The target is a peptidase: MIKKFKHKGLEELFESGNAKGINPEHTSRLRKILALLETAETLEDMNLPGLHLHQLKGSRRGTWAVRVSGNWRVTFRLKEGDIIDVDYEDYH

The starting antibody Fv, numbered sequentially along each chain, is: VH: QVQLVQSGAEVKKPGASVKVSCKASGYTFLKYSIHWVRQAPGQGLEWMGYIRAIRGTTKYAQNFQDRVTMTRDTSISTAYMELSRLRSDDTAVYYCARDLTLLSLDDDFGYWGQGTTVTVSS VL: DIVMSQSPSSLSASVGDRVTITCKSSQSLNSTYDDVIFLAWYQQKPGKSPKLLIYWASNRVSGVPDRFSGSGSGTDFTLTISSLQPEDFATYYCQQSLRGITFGQGTKLEIK

The two are predicted to dock like this:
Amino acid sequence: MIKKFKHKGLEELFESGNAKGINPEHTSRLRKILALLETAETLEDMNLPGLHLHQLKGSRRGTWAVRVSGNWRVTFRLKEGDIIDVDYEDYH
Amino acid sequence: QVQLVQSGAEVKKPGASVKVSCKASGYTFLKYSIHWVRQAPGQGLEWMGYIRAIRGTTKYAQNFQDRVTMTRDTSISTAYMELSRLRSDDTAVYYCARDLTLLSLDDDFGYWGQGTTVTVSS
Amino acid sequence: DIVMSQSPSSLSASVGDRVTITCKSSQSLNSTYDDVIFLAWYQQKPGKSPKLLIYWASNRVSGVPDRFSGSGSGTDFTLTISSLQPEDFATYYCQQSLRGITFGQGTKLEIK
Repeated sequence: MIKKFKHKGLEELFESGNAKGINPEHTSRLRKILALLETAETLEDMNLPGLHLHQLKGSRRGTWAVRVSGNWRVTFRLKEGDIIDVDYEDYH
Repeated sequence: QVQLVQSGAEVKKPGASVKVSCKASGYTFLKYSIHWVRQAPGQGLEWMGYIRAIRGTTKYAQNFQDRVTMTRDTSISTAYMELSRLRSDDTAVYYCARDLTLLSLDDDFGYWGQGTTVTVSS
Repeated sequence: DIVMSQSPSSLSASVGDRVTITCKSSQSLNSTYDDVIFLAWYQQKPGKSPKLLIYWASNRVSGVPDRFSGSGSGTDFTLTISSLQPEDFATYYCQQSLRGITFGQGTKLEIK
């Protein structure tokens, strides 16, 4: 279950469907990623072709990422079975 | 074996409302949005909007914004589209549709209901 | 606000013919970030719901006969039926999904 967002635009998409705060090209993909996160029972449920689920390294250990498009990612952490710190980031 | 089964044909008078149902089976209802698309006689396809099953969040096409309401009942895996203040040019076949996959960047409708004919006449 | 224009509006052809239907968009449908193209093709037979044939401009849906192929990029797209069969009598629609969802007006294919 998703409990917390870091990204306000992504939170607005999740709560109200308002896509103003995100890239229009990603709206469909982000809706699908959010639905997968909300319905996932385990982290392995996110280990699907094309999502490229992986754990971040170094100081970001414990944060997981899935691919949106290009270098864009949705990142999140797990806490007691819930999904927190959901963010939408461009990796350069 | 994904199926979308819609409610039966409706005949309505101008000014009335219609509510079309779309019962989903063969997949996890909560994971997918349901889109609604209509087609007037002899005309093309017109996207009306979607509803996200998990949260009930909607987005409507601008020309339907003030007349359409999309809802769902997750306990019976069913989506609904209600169109109010009907007029004769709302006579059409109304379809529900689902994306082919959750893994694509875009909306490609791989599964469609059988359509519901709504006739608006005086 | 992406406009989709199809041509021709209708055509007649014989079984075995090669048929080409075109679709133009008012903006490029290419992804900025990937090699994906936000263009799909549907077939609709009289009295039936639409059937998805092609997604991402050129990818055939599983179970669709290989005589159907899609091509194009940017603003110009083509659906080709390499050897027309009697069951291909239908109306064909293109669809964009880059910004919202818009369908072309359709191309009615009639068998001579």

All structures are computed, and effects on binding are judged from these modelled interfaces rather than measured.

## Round 1: VH Arg55 and Leu105

With VH arginine 55 changed to phenylalanine and VH leucine 105 to glutamine, predicted binding weakens sharply. In the starting design, VH Arg55 rests against target Phe14 and forms a salt bridge with target Glu15, while VH Leu105 lies against target Arg29. The variant cannot be placed reliably on the target. Phenylalanine cannot supply the salt bridge, but this round alone does not separate the two changes.

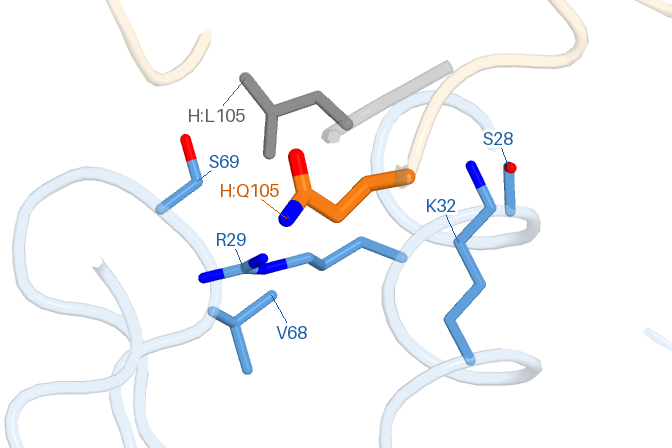
VH leucine 105 to glutamine, overlaid on the earlier pose, with the old side chain gray, the new one orange, and target Ser28, Arg29, Lys32, Val68 and Ser69 blue. Here and below, any dashes link polar atoms that lie close in one sampled model; only those that persist from model to model count as bonds in the text.

## Round 2: VH Ser104

Changing VH serine 104 to asparagine is predicted to make the antibody bind far worse. The serine, in CDR-H3, hydrogen-bonds to target Lys32. Asparagine can also form hydrogen bonds, yet no convincing complex emerges, suggesting that size or geometry matters here.

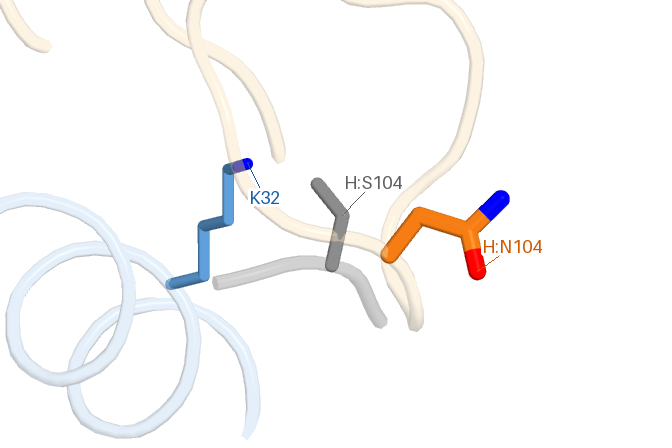
VH serine 104 to asparagine, overlaid on the earlier pose beside target Lys32.

## Round 3: VH Arg55 and Leu102

If VH arginine 55 is changed to valine and VH leucine 102 to aspartate, binding is expected to fall steeply. Valine cannot pair with target Glu15, and aspartate puts a charge where leucine touches target Lys32 and the nonpolar Leu36. Either could explain why the variant finds no dependable binding position.

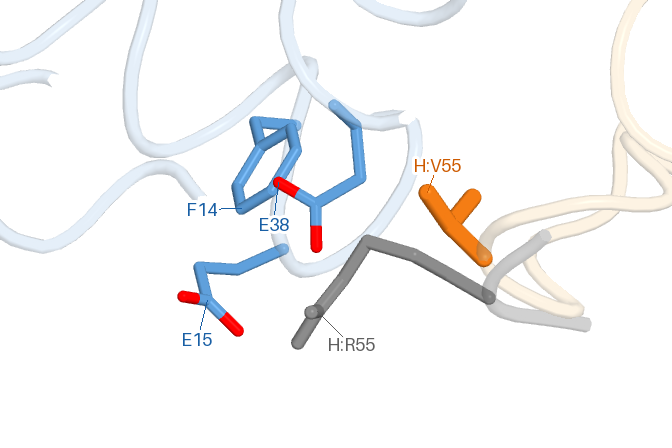
VH arginine 55 to valine, overlaid on the earlier pose near target Phe14, Glu15 and Glu38.

## Round 4: VH Ser104

The modelled effect of changing VH serine 104 to glutamine is a large loss of target engagement. As with asparagine, a bulkier amide replaces the small residue bonded to target Lys32, and the complex becomes uncertain. Together, the two results suggest little room at this point in the loop.

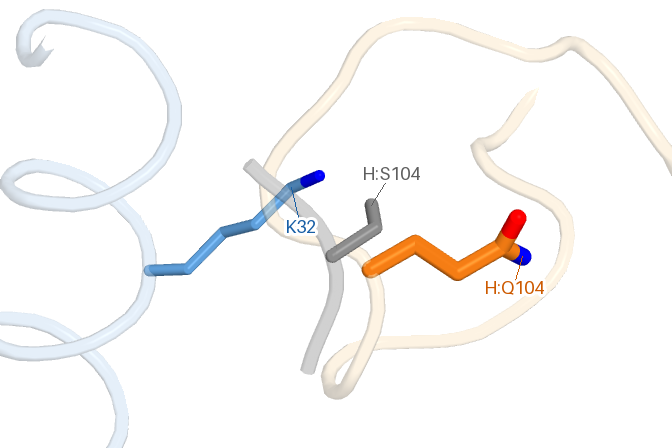
VH serine 104 to glutamine, overlaid on the earlier pose beside target Lys32.

## Round 5: VH Asp107 and VL Tyr33

In silico, affinity declines greatly on changing VH aspartate 107 to tyrosine and VL tyrosine 33 to asparagine. VH Asp107 hydrogen-bonds to target Ser28 and pairs with target Arg31. VL Tyr33 hydrogen-bonds to target Asn23 and nestles among target Glu25, His26, Ser69 and Trp72. The variant gives up both a complementary charge and a broad aromatic surface, and it yields no trustworthy structure from which to apportion the loss.

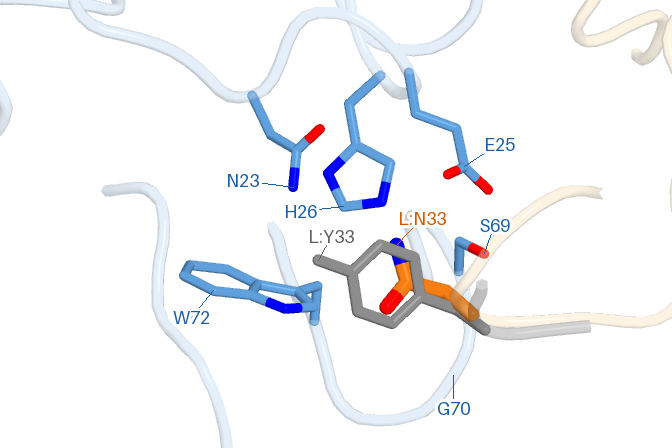
VL tyrosine 33 to asparagine, overlaid on the earlier pose among target Asn23, Glu25, His26, Ser69 and Trp72.

## Round 6: VH Leu105

With only VH leucine 105 changed to glutamine, the antibody is predicted to bind much like the current lead, which remains the starting design. Glutamine lies against target Arg29 just as leucine does, so this contact apparently needs no strongly hydrophobic residue. This points to VH arginine 55 to phenylalanine as the likely cause of the loss in round 1.

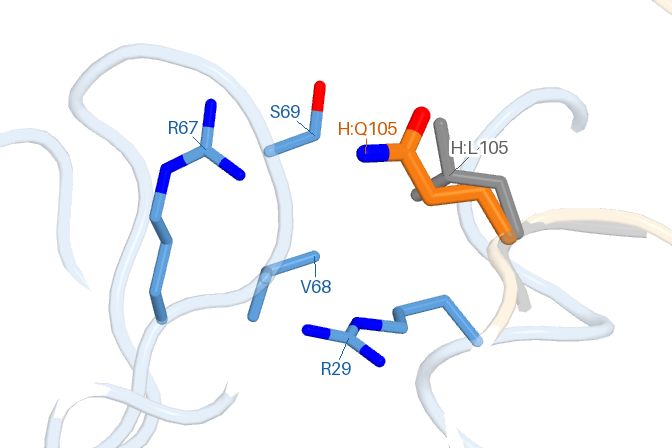
VH leucine 105 to glutamine, with target Arg29, Arg67, Val68 and Ser69.

## Round 7: VH Arg55 and VL Thr32

With VH arginine 55 changed to tyrosine and VL threonine 32 to serine, predicted binding weakens severely. VL Thr32 hydrogen-bonds to target Glu25 through both backbone and side chain. Serine keeps the hydroxyl, whereas tyrosine lacks the charge that pairs with target Glu15. The VH change is thus the likelier cause, although neither is tested alone and the variant's contacts are unresolved.

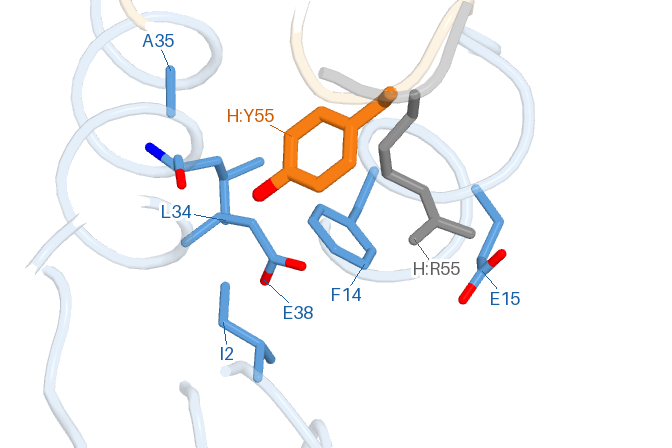
VH arginine 55 to tyrosine, overlaid on the earlier pose near target Phe14, Glu15, Leu34, Ala35 and Glu38.

## Round 8: VH Arg55 and Thr101

Changing VH arginine 55 to lysine and VH threonine 101 to proline makes modelled binding far worse. Lysine preserves the charge facing target Glu15, but not the flat guanidinium group. VH Thr101 only grazes target Lys32, yet proline could distort the CDR-H3 backbone. No reliable complex is available to distinguish these explanations.

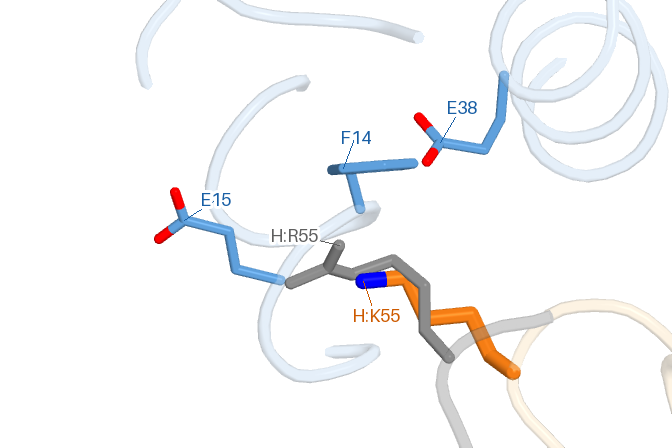
VH arginine 55 to lysine, with target Phe14, Glu15 and Glu38.

## Round 9: VH Thr101 and Asp106

If VH threonine 101 is changed to aspartate and VH aspartate 106 to threonine, binding is expected to rise. VH residue 101 still only brushes target Lys32, while VH residue 106 keeps its backbone hydrogen bond to that lysine and loses the one to target Ser28.

Nearby, VH Leu103 gains contact with target Lys32, Ile33 and Leu36, as VH Leu102 leaves target Lys32 and Leu36 and VH Ser104 loses its hydrogen bond to the lysine. The pair may therefore seat the loop better against the target helix. Both changes are carried into the current lead.

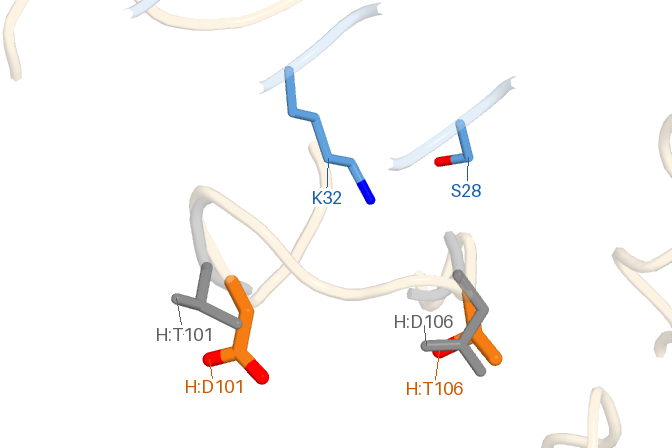
VH aspartate 106 to threonine and VH threonine 101 to aspartate, with target Ser28 and Lys32.

## Round 10: VL Ser31 and Tyr33

The computed effect of changing VL serine 31 to valine and VL tyrosine 33 to phenylalanine is much weaker engagement than the current lead's. Valine touches target Glu25 without serine's hydrogen bond, and VL Thr32 loses both of its bonds to that residue. The aromatic ring stays against target Trp72 but exchanges target His26 and Ser69 for Gly70. Depriving the glutamate of polar partners plausibly outweighs a new contact between VH Lys31 and target Leu36.

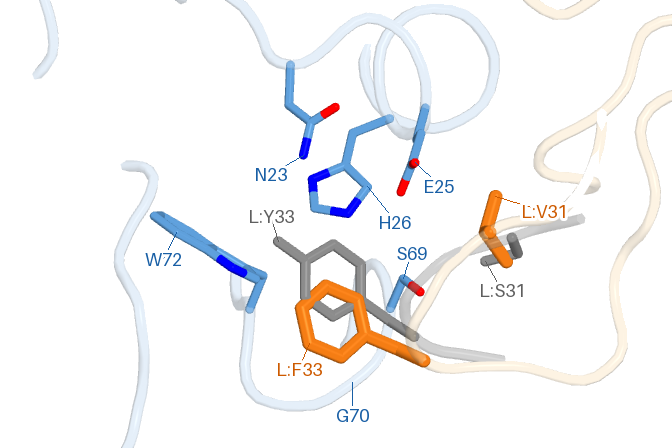
VL tyrosine 33 to phenylalanine and VL serine 31 to valine, with target Asn23, Glu25, His26, Ser69, Gly70 and Trp72.

## Round 11: VH Leu30 and VL Thr32

In silico, affinity falls below that of the current lead on changing VH leucine 30 to phenylalanine and VL threonine 32 to lysine. Phenylalanine firms up a marginal contact with target Thr39. Lysine touches target Glu25 and keeps the backbone hydrogen bond, but loses the side-chain bond and forms no salt bridge in return. That loss may matter more than gains elsewhere, including a salt bridge from VH Arg55 to target Glu38, although the phenylalanine could also be responsible.

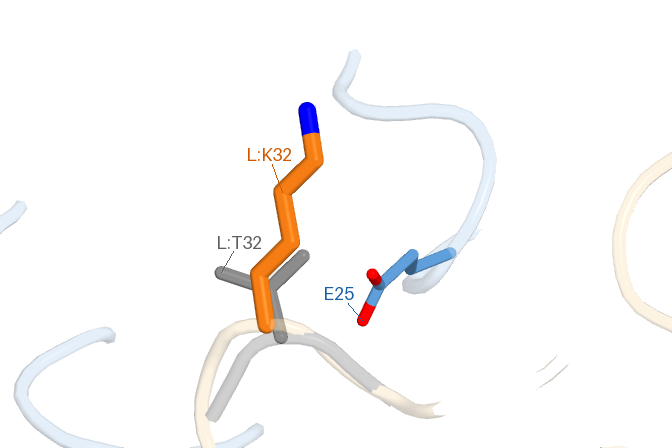
VL threonine 32 to lysine, beside target Glu25.

## Round 12: VH Ile54 and Leu105

After changing VH isoleucine 54 to valine and VH leucine 105 to lysine, the antibody is predicted to bind more tightly. Valine keeps the contact with target Glu38 and adds target Ala35 and Thr39, perhaps because a smaller side chain lets CDR-H2 approach the helix. Lysine retains target Arg29 but leaves target His26 and Ser69, and VL Asp34 loses its salt bridge to target Arg67. These mixed shifts do not establish which change helps. Both join the current lead.

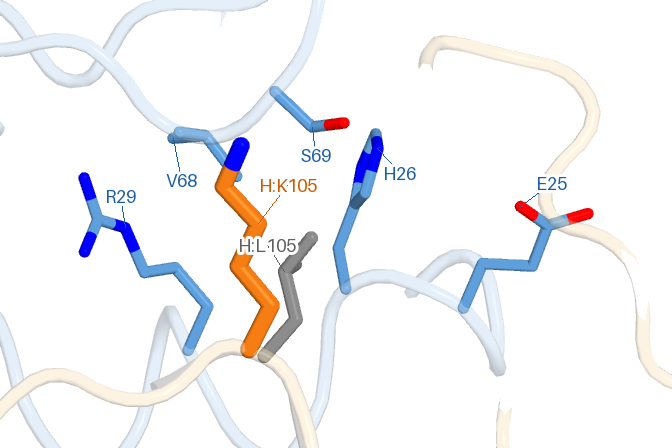
VH leucine 105 to lysine, with target Glu25, His26, Arg29, Val68 and Ser69.

## Round 13: VH Asp99 and VL Phe38

With VH aspartate 99 changed to arginine and VL phenylalanine 38 to tyrosine, predicted binding drops sharply. In the current lead, VH Asp99 forms salt bridges with target Arg31 and Lys32, and VL Phe38 touches target Glu25. The variant has no well-defined placement. Repulsion among three positive side chains is a likely reason, though the added hydroxyl may contribute.

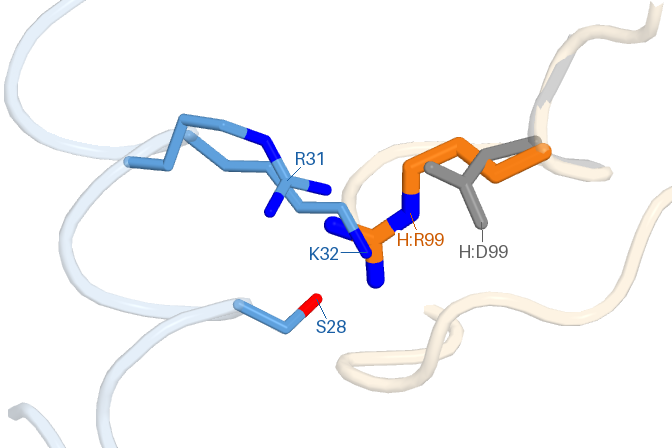
VH aspartate 99 to arginine, overlaid on the earlier pose near target Ser28, Arg31 and Lys32.

## Round 14: VH Leu103

Changing VH leucine 103 to valine makes little difference to predicted binding. Valine keeps the backbone hydrogen bond to target Arg29 and the contacts with target Leu48 and Leu51, but no longer reaches target Leu36. A shorter aliphatic residue seems sufficient for this hydrophobic patch, even with some contacts lost elsewhere. The current lead keeps leucine.

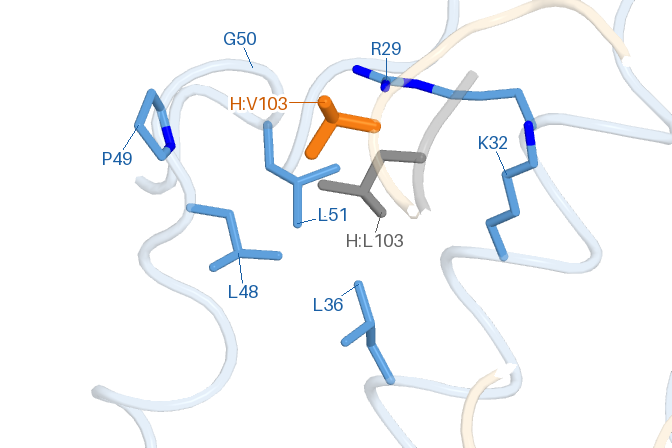
VH leucine 103 to valine, with target Arg29, Lys32, Leu36, Leu48 and Leu51.

## Round 15: VH Arg52

If VH arginine 52 is changed to methionine, binding is expected to increase. The arginine pairs with target Glu38 but also lies against the like-charged target Arg31. Methionine gives up that salt bridge, stays against target Arg31 and adds target Phe14 and Ala35. VH Thr57 also settles against target Phe14, while VH Asp99 loses its bridge to target Arg31. Flexible nonpolar packing appears to suit this site better than charge, and the change enters the current lead.

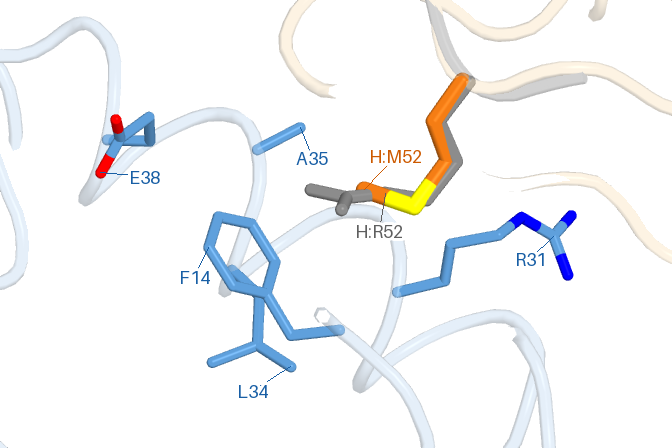
VH arginine 52 to methionine, with target Phe14, Arg31, Leu34, Ala35 and Glu38.

## Round 16: VH Met52 and Thr106

The modelled effect of changing VH methionine 52 to glutamine and VH threonine 106 to tyrosine is reduced engagement. Glutamine still touches target Arg31 and hydrogen-bonds to its backbone, but loses target Phe14 and Ala35. VH Thr57 also parts from target Phe14. Tyrosine preserves the backbone bond to target Lys32, so lost nonpolar packing is the more evident explanation, though it is not isolated. Neither change is kept.

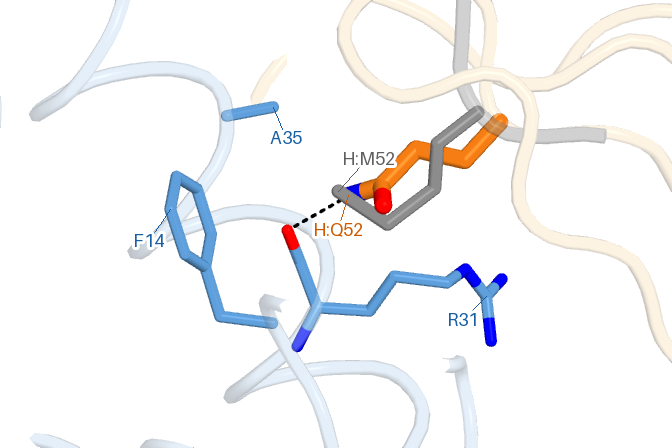
VH methionine 52 to glutamine, with target Phe14, Arg31 and Ala35.

## The resulting design

The best design overall is that of round 15, predicted to bind far better than the start. It carries VH Met52, Val54, Asp101, Lys105 and Thr106, with VL unchanged: VH: QVQLVQSGAEVKKPGASVKVSCKASGYTFLKYSIHWVRQAPGQGLEWMGYIMAVRGTTKYAQNFQDRVTMTRDTSISTAYMELSRLRSDDTAVYYCARDLDLLSKTDDFGYWGQGTTVTVSS VL: DIVMSQSPSSLSASVGDRVTITCKSSQSLNSTYDDVIFLAWYQQKPGKSPKLLIYWASNRVSGVPDRFSGSGSGTDFTLTISSLQPEDFATYYCQQSLRGITFGQGTKLEIK

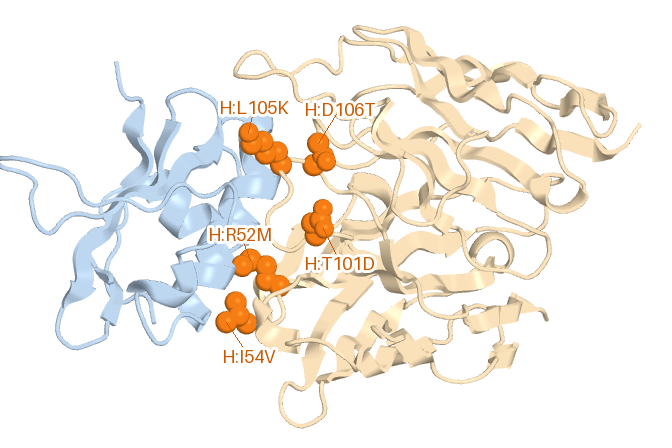
The final complex, with the target pale blue, the binder pale orange and the side chains that differ from the start as orange spheres.

The predictions favor a binder that meets target Arg31 and Lys32 with acidic residues at VH 99 and 107, and target Leu48 and Leu51 with leucine or valine at VH 103. Around target Phe14 and Ala35 they favor nonpolar packing by VH Met52 and Val54, with VH Arg55 reaching target Glu15. In VL, they favor the hydroxyls of Ser31 and Thr32 beside target Glu25, and Tyr33 against target His26 and Trp72. VH 105 is more permissive, touching target Arg29 as leucine, glutamine or lysine.

The predictions most directly disfavor larger amides in place of VH Ser104. On the less certain evidence of paired changes, they also argue against replacing VH Arg55, reversing or removing the charges at VH 99 and 107, placing proline at VH 101 or aspartate at VH 102, and stripping the hydroxyls from CDR-L1.